# Shaping an antibody against a HicB antitoxin

The surface this antibody covers belongs to a HicB family antitoxin from Photobacterium kishitanii. It spans exposed strands, neighbouring loops with aromatic side chains, and an acidic helix. The binder is an Fv, with each chain numbered sequentially as shown.

Target: MKYLYPVAIELGDEKTAYGVCFPDLDGCFTAGDTYDEALINAPDAIDMYLEDLADNGKTPPIPTKIEAHINDPEYVVFLWSIIEIDVSPYMGGQ

Starting design: VH: QVQLVQSGAEVKKPGSSVKVSCKASGYAFLLQPINWVRQAPGQGLEWIGQIIPMKDTTNYNAKFQGRVTITVDKSTTTAYMELSSLRSEDTAVYFCAGSVGVVRTFGMGYWGQGTTVTVSS VL: DIQMTQSPSSLSASVGDRVTITCKASQDIGKRLAWYQQKPGKAPKFLIYYARRRGWGVPDRFSGSGSGTDFTLTISSLQPEDFATYFCQQGDDYPFTFGQGTKLEIK

Here is the predicted structure of the unmutated complex.
Amino acid sequence: MKYLYPVAIELGDEKTAYGVCFPDLDGCFTAGDTYDEALINAPDAIDMYLEDLADNGKTPPIPTKIEAHINDPEYVVFLWSIIEIDVSPYMGGQ
Amino acid sequence: QVQLVQSGAEVKKPGSSVKVSCKASGYAFLLQPINWVRQAPGQGLEWIGQIIPMKDTTNYNAKFQGRVTITVDKSTTTAYMELSSLRSEDTAVYFCAGSVGVVRTFGMGYWGQGTTVTVSS
Amino acid sequence: DIQMTQSPSSLSASVGDRVTITCKASQDIGKRLAWYQQKPGKAPKFLIYYARRRGWGVPDRFSGSGSGTDFTLTISSLQPEDFATYFCQQGDDYPFTFGQGTKLEIK
Repeated sequence: MKYLYPVAIELGDEKTAYGVCFPDLDGCFTAGDTYDEALINAPDAIDMYLEDLADNGKTPPIPTKIEAHINDPEYVVFLWSIIEIDVSPYMGGQ
Repeated sequence: QVQLVQSGAEVKKPGSSVKVSCKASGYAFLLQPINWVRQAPGQGLEWIGQIIPMKDTTNYNAKFQGRVTITVDKSTTTAYMELSSLRSEDTAVYFCAGSVGVVRTFGMGYWGQGTTVTVSS
Repeated sequence: DIQMTQSPSSLSASVGDRVTITCKASQDIGKRLAWYQQKPGKAPKFLIYYARRRGWGVPDRFSGSGSGTDFTLTISSLQPEDFATYFCQQGDDYPFTFGQGTKLEIK
């Protein structure tokens, strides 16, 4: 079973890393020194977050769509991507 | 490379305030929390609070509620912790610390060098 | 507040020894526990997160275990650089709290 999570990416520069957050995964974040590195790190951050939820008896949040967020002032300086995750390990016999 | 560089040592009188800075580089400053932790001489570590810049959210240890203010300046990627109404028991080393991933499960992976604050009459 | 109690408060050991430090939470925190190493005059150094995951560059001789309320940090073969104070920290609920520390001294 695969979910498609929207990923919001703050562009980095010489002062800051590229930051990654996930509208559906509150408190989940990662980063990279480049855009590509940030995207490569994103699946591991999601897997860790979902593992913690599963260990506490919770199932993966159902993904929202990017369209729900593109006008949110919180994300005005972010670029968007989608990450596919196999959520089967976290579904707890459902 | 993440670096957190703090302002220099301070000597303060009781009743005054101190404002410690923490400049971040190589950090996802808008997204990742900045925590403040202190350590009195010969003592353990005490969490003061944190700020999550993107959400403009602060969380304070109730022990310091009303005396502490944590802020950020996004243009300089600098966090600040201001502690008011200083007492001698506030003498400590104050650290800023950055998180590594999910706040509740990853801990504080990056630490500033510490700022010694001495409160004496 | 969630109280974190470490045992022992101090420990003497020799290079090459296997050392175990424990940390007990006053309530179930799942696996939301981190371990830190601190040498005098230095900032804490991040070792372990999520009870048992090593941080970047942390040697294999450090391992963590436990869940719920009882947690353990193990150093499988002490090296001279391992003599320090060790702290656990819960990340389950605000305020985040630390154990009182375990001072590891050379015998």

All structures and binding outcomes here are computed, and none has been measured. Each candidate is built on the best design so far, called the template, and compared with it. Its mutations arrive together, so their separate effects remain inferences.

## Heavy-chain P33L and V103H

The binder bearing P33L and V103H is predicted to engage the target far less tightly than the template does. Both original residues rest against target F29, and the candidate finds no reliable pose. Larger side chains may crowd that ring. The template stays.

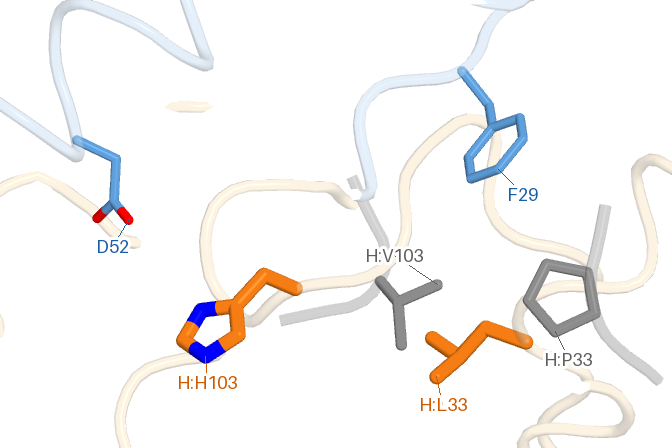
Heavy-chain P33L and V103H near target F29 and D52, with old side chains gray, new ones orange and target residues blue. Here and below, any dashes link polar atoms that lie close in one sampled model; a bond that most other predictions lack is treated as absent in the text.

## Heavy-chain L30R, V100P and F106Y

What L30R, V100P and F106Y produce is tighter predicted binding. Heavy-chain L30 merely lies against target E10, whereas arginine adds a salt bridge, a plausible source of the gain. Heavy-chain P100 only grazes target F29 and T30, and the new tyrosine keeps phenylalanine's contact with target M48. This candidate becomes the template.

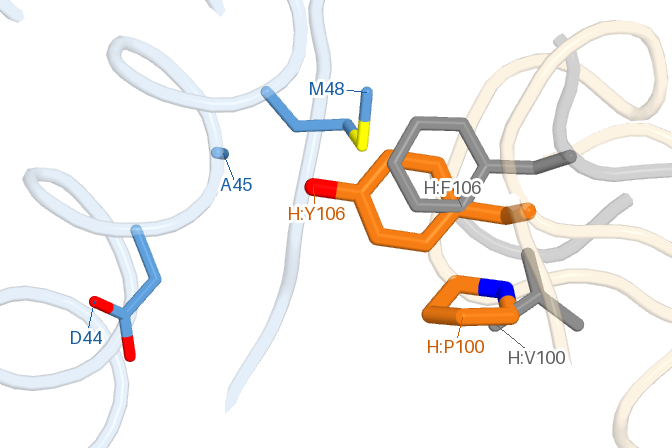
Heavy-chain F106Y and V100P with target D44, A45 and M48.

## Heavy-chain Q32I and Y106N

The combination of Q32I and Y106N seems roughly neutral for predicted binding. Isoleucine meets target F29 as glutamine does, while asparagine nearly loses target M48. A new backbone hydrogen bond between heavy-chain G101 and target F29 may help compensate. Neither mutation is kept.

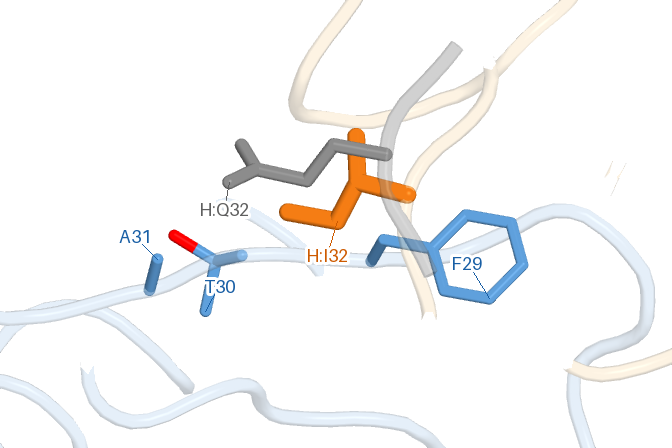
Heavy-chain Q32I with target F29, T30 and A31.

## Heavy-chain L31V and M108L, light-chain G30Y

With L31V, M108L and G30Y, the binder is expected to hold the target more tightly than the template does. Heavy-chain V31 keeps target G19 and trades V20 for C21 and F78. Its smaller size may let the loop settle, since heavy-chain R30 now reaches target V77 and F78. Light-chain Y30 meets target N56, which glycine does not, while heavy-chain position 108 makes no lasting contact either way. All three carry forward.

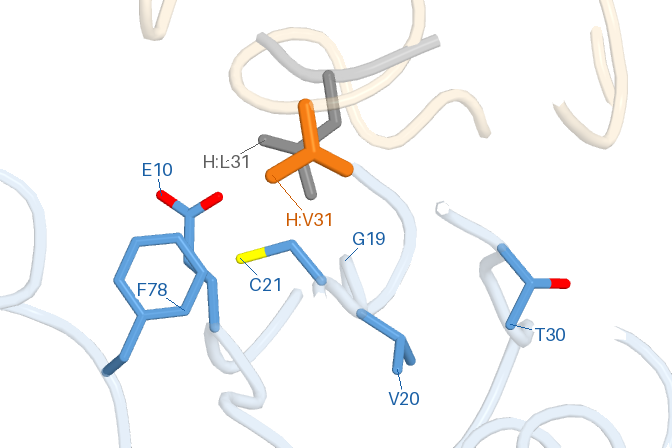
Heavy-chain L31V with target G19, V20, C21 and F78.

## Heavy-chain P33Y, light-chain R53N

P33Y and R53N yield much weaker predicted binding, and no dependable pose emerges. Tyrosine puts a bulky ring where proline meets target F29. Asparagine gives up the charge and reach with which light-chain R53 pairs with target E51 and covers M48. Either could be responsible, and both are dropped.

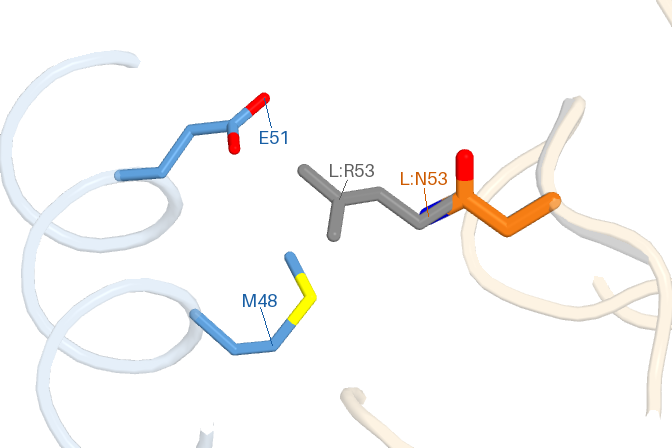
Light-chain R53N, laid onto the template's pose, with target M48 and E51.

## Light-chain Y30N, R32L and Y50I

Together, Y30N, R32L and Y50I appear to hurt predicted binding. Leucine cannot replace arginine's salt bridge to target D52. Isoleucine keeps target M48 but loses tyrosine's packing on E51 and D52 and its hydrogen bonds to D52 and D55. Asparagine shifts from target N56 to D55. The acidic helix probably misses its polar partners, and the template stands.

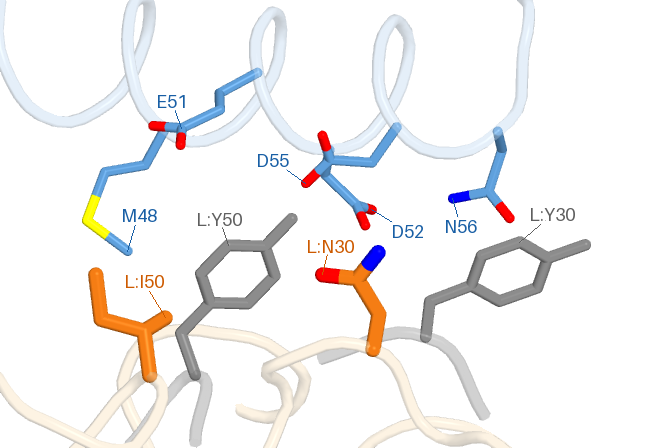
Light-chain Y50I and Y30N with target M48, E51, D52, D55 and N56.

## Heavy-chain V102P, light-chain R52S

The candidate carrying V102P and R52S is modelled as binding more tightly than the template. Proline keeps valine's contact with target F29 but gives up C28, and light-chain position 52 has no persistent contact before or after. The contacts do not explain the gain, though proline may stiffen CDR-H3 in a useful shape. Both mutations join the template.

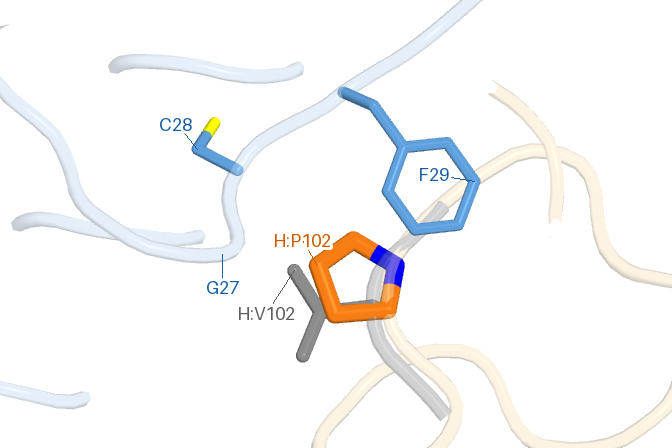
Heavy-chain V102P with target G27, C28 and F29.

## Heavy-chain V31L, M54L and Y106F

What V31L, M54L and Y106F bring is far weaker predicted binding. Flexible heavy-chain M54 nestles among target C21, E74, Y75 and F78, whereas branched leucine only brushes E74. Its neighbour K55 also loses the salt bridge to target E74. Heavy-chain L31 trades target C21 for V20, and phenylalanine retains target M48. Poorer filling of the patch around C21 is a likely cause, and the candidate is set aside.

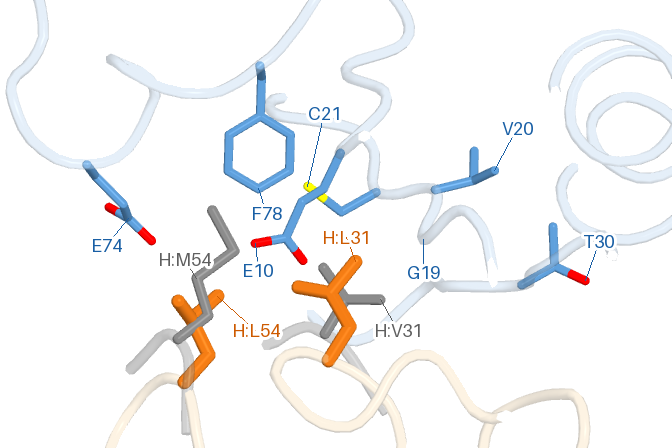
Heavy-chain V31L and M54L with target V20, C21, E74 and F78.

## Heavy-chain P100Y, G101N and R104T

P100Y, G101N and R104T seem to reduce predicted affinity. The backbone hydrogen bond that heavy-chain P100 makes to target T30 in the template disappears. Asparagine now touches T30, threonine barely reaches target F29, and heavy-chain P102 loses that ring. Replacing proline and glycine probably reshapes the loop. The template is unchanged.

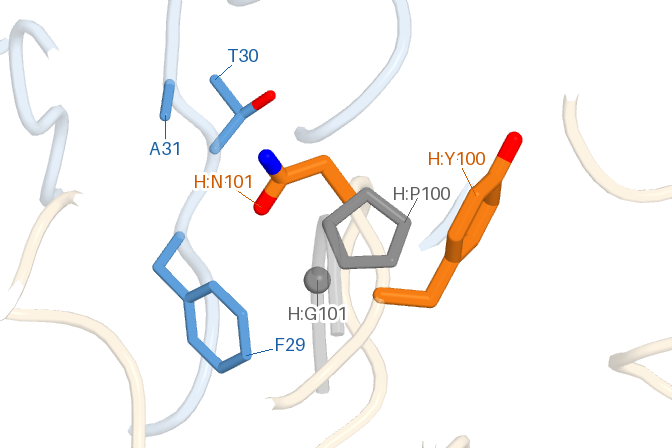
Heavy-chain G101N and P100Y with target F29, T30 and A31.

## Heavy-chain R30W and M54A, light-chain R32Y

The binder bearing R30W, M54A and R32Y is predicted to engage far less tightly than the template, and its placement is uncertain. The mutations remove the arginines that pair with target E10 and D52, and alanine is too short to fill methionine's place beside target F78. None is adopted.

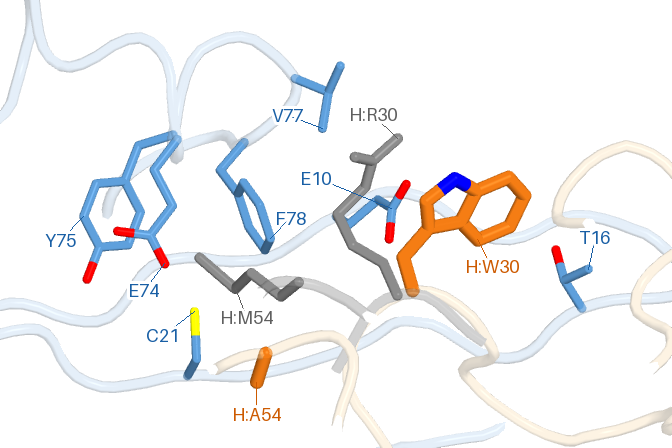
Heavy-chain M54A and R30W, laid onto the template's pose, with target E10, C21, E74 and F78.

## Heavy-chain S99N and R104N, light-chain Y50F

The result of S99N, R104N and Y50F is weaker computed binding. Phenylalanine still lies against target E51 and D52, but it loses M48 and lacks the hydroxyl that bonds to D55. Heavy-chain N99 gains packing on target F29, N104 makes only glancing contact, and P100 loses its bond to target T30. The lost hydrogen bonds may outweigh the new contacts. The template remains.

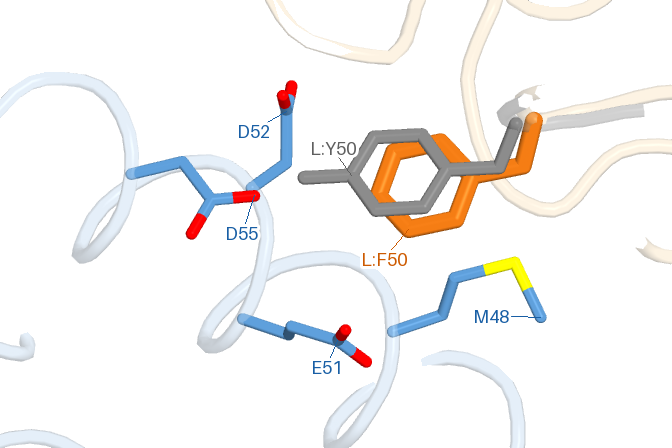
Light-chain Y50F with target M48, E51, D52 and D55.

## Heavy-chain Y27R and R30L

Y27R and R30L look very damaging to predicted binding. Heavy-chain R27 touches target T16 and A17 but lacks tyrosine's backbone hydrogen bond to A17. Leucine abandons arginine's salt bridge to target E10 and its packing on V77 and F78. CDR-H1 apparently loses its anchoring, and both mutations are discarded.

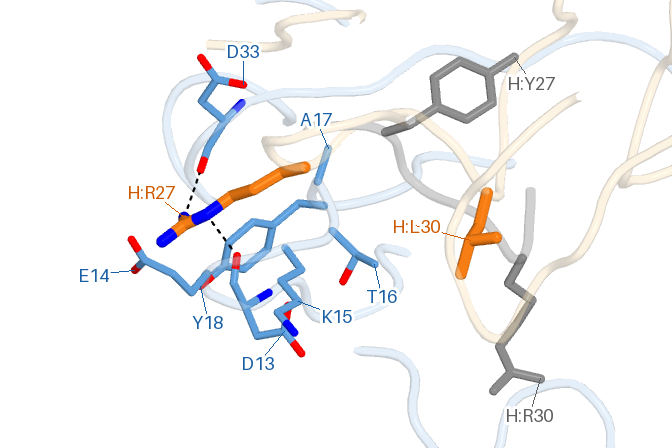
Heavy-chain Y27R and R30L with target K15, T16, A17 and Y18.

## Heavy-chain T105L, light-chain R32Y

With T105L and R32Y, the binder is expected to grip much less tightly than the template does. Leucine keeps threonine's contacts with target M48 and D52. Tyrosine hydrogen-bonds to target D52 and N56, but the salt bridge to D52 is gone, as is that between light-chain K31 and target D55. Neutral hydrogen bonds may be poor substitutes for charge pairing here. The template holds.

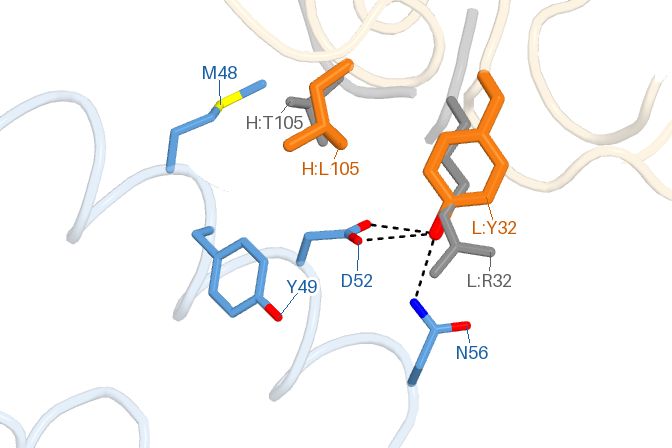
Heavy-chain T105L and light-chain R32Y with target M48, Y49, D52 and N56.

## Heavy-chain G26P, Y27N and P102S

G26P, Y27N and P102S give far weaker predicted binding, with no trustworthy pose. In the template, heavy-chain G26 and Y27 bond backbone to backbone with target K15 and A17. Proline restricts the backbone and lacks an amide hydrogen, so it may disrupt this pairing. Serine also removes the proline ring that rests on target F29. Nothing carries forward.

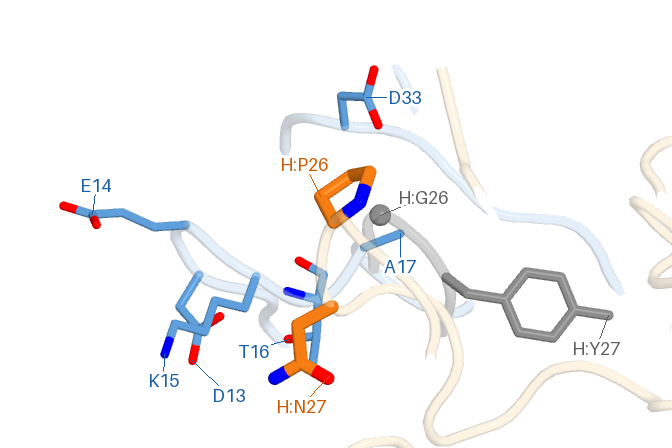
Heavy-chain G26P and Y27N, laid onto the template's pose, with target K15, T16 and A17.

## Heavy-chain V31L, P33A and Y106F

V31L, P33A and Y106F appear to cost a great deal of predicted affinity. Alanine scarcely reaches target F29, leucine again trades target C21 for V20, and phenylalanine keeps target M48. Smaller and larger replacements alike have now accompanied large predicted losses at heavy-chain position 33, suggesting that proline's shape matters. The template is retained.

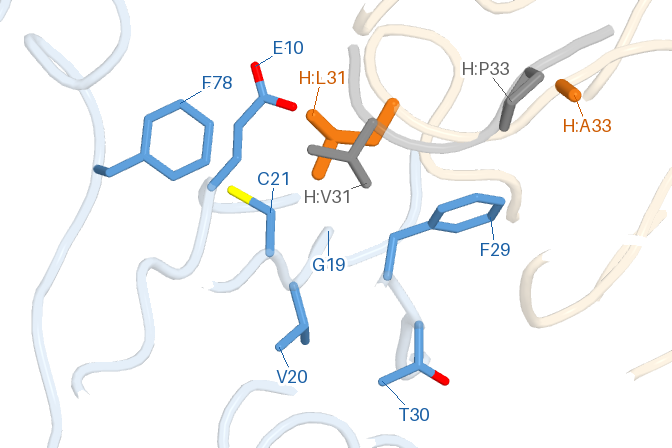
Heavy-chain V31L and P33A with target V20, C21, F29 and F78.

## Heavy-chain V31L and P102G

The binder bearing V31L and P102G is predicted to engage less tightly than the template does. Glycine loses target F29 and may loosen CDR-H3. Leucine keeps valine's contacts and adds target V20, yet heavy-chain R30 loses target V77 and F78, and heavy-chain A28 loses target A17. The extra bulk may displace its neighbours. Neither mutation is kept.

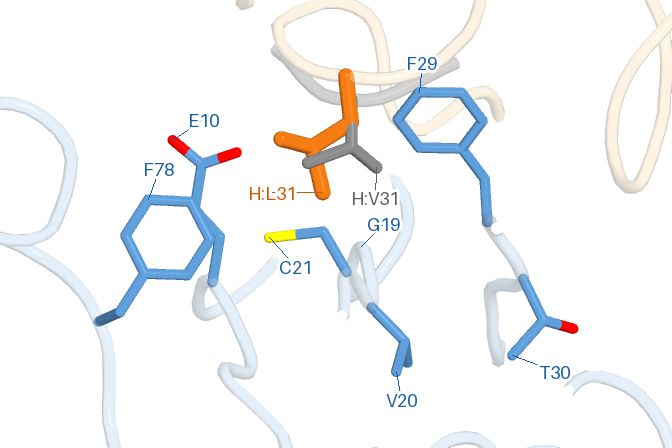
Heavy-chain V31L with target G19, V20, C21 and F78.

## Heavy-chain A28Y and T105D, light-chain R53H

What A28Y, T105D and R53H produce is much weaker predicted binding. Tyrosine gains a hydrogen bond to target E10, but heavy-chain Y27 loses its backbone bond to target A17. Aspartate brings a negative charge close to target D52, probably causing repulsion, and histidine loses arginine's hold on target M48 and E51. The template stays.

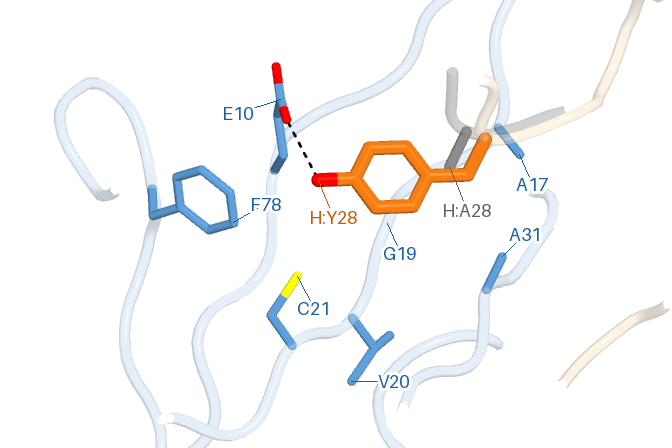
Heavy-chain A28Y with target E10, A17 and G19.

## What the target favors

The best design carries heavy-chain L30R, L31V, V100P, V102P, F106Y and M108L with light-chain G30Y and R52S. It has a confidently modelled interface and is predicted to bind far better than the starting design.

Final design: VH: QVQLVQSGAEVKKPGSSVKVSCKASGYAFRVQPINWVRQAPGQGLEWIGQIIPMKDTTNYNAKFQGRVTITVDKSTTTAYMELSSLRSEDTAVYFCAGSPGPVRTYGLGYWGQGTTVTVSS VL: DIQMTQSPSSLSASVGDRVTITCKASQDIYKRLAWYQQKPGKAPKFLIYYASRRGWGVPDRFSGSGSGTDFTLTISSLQPEDFATYFCQQGDDYPFTFGQGTKLEIK

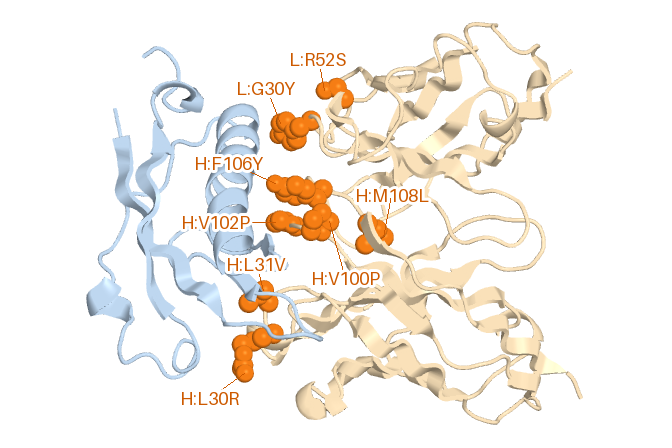
The final complex, with the target pale blue, the binder pale orange and side chains that differ from the start as orange spheres.

Along the target's strands and adjoining loops, the predictions favor backbone pairing through heavy-chain G26 and Y27, and a long, positive R30 against target E10. Compact heavy-chain V31 and flexible M54 suit the patch around target C21 and F78. Near target F29 and T30, they favor prolines at heavy-chain positions 33, 100 and 102.

On the acidic helix, they favor light-chain K31, R32 and R53 opposite target D55, D52 and E51, with light-chain Y50 supplying both a ring and a hydroxyl. Heavy-chain T105 and Y106 cover target M48, though the latter ring may be dispensable.

The predictions argue against removing these positive charges, placing an acid beside target D52, replacing the prolines, or gaining a local contact at the expense of CDR-H1's backbone pairing.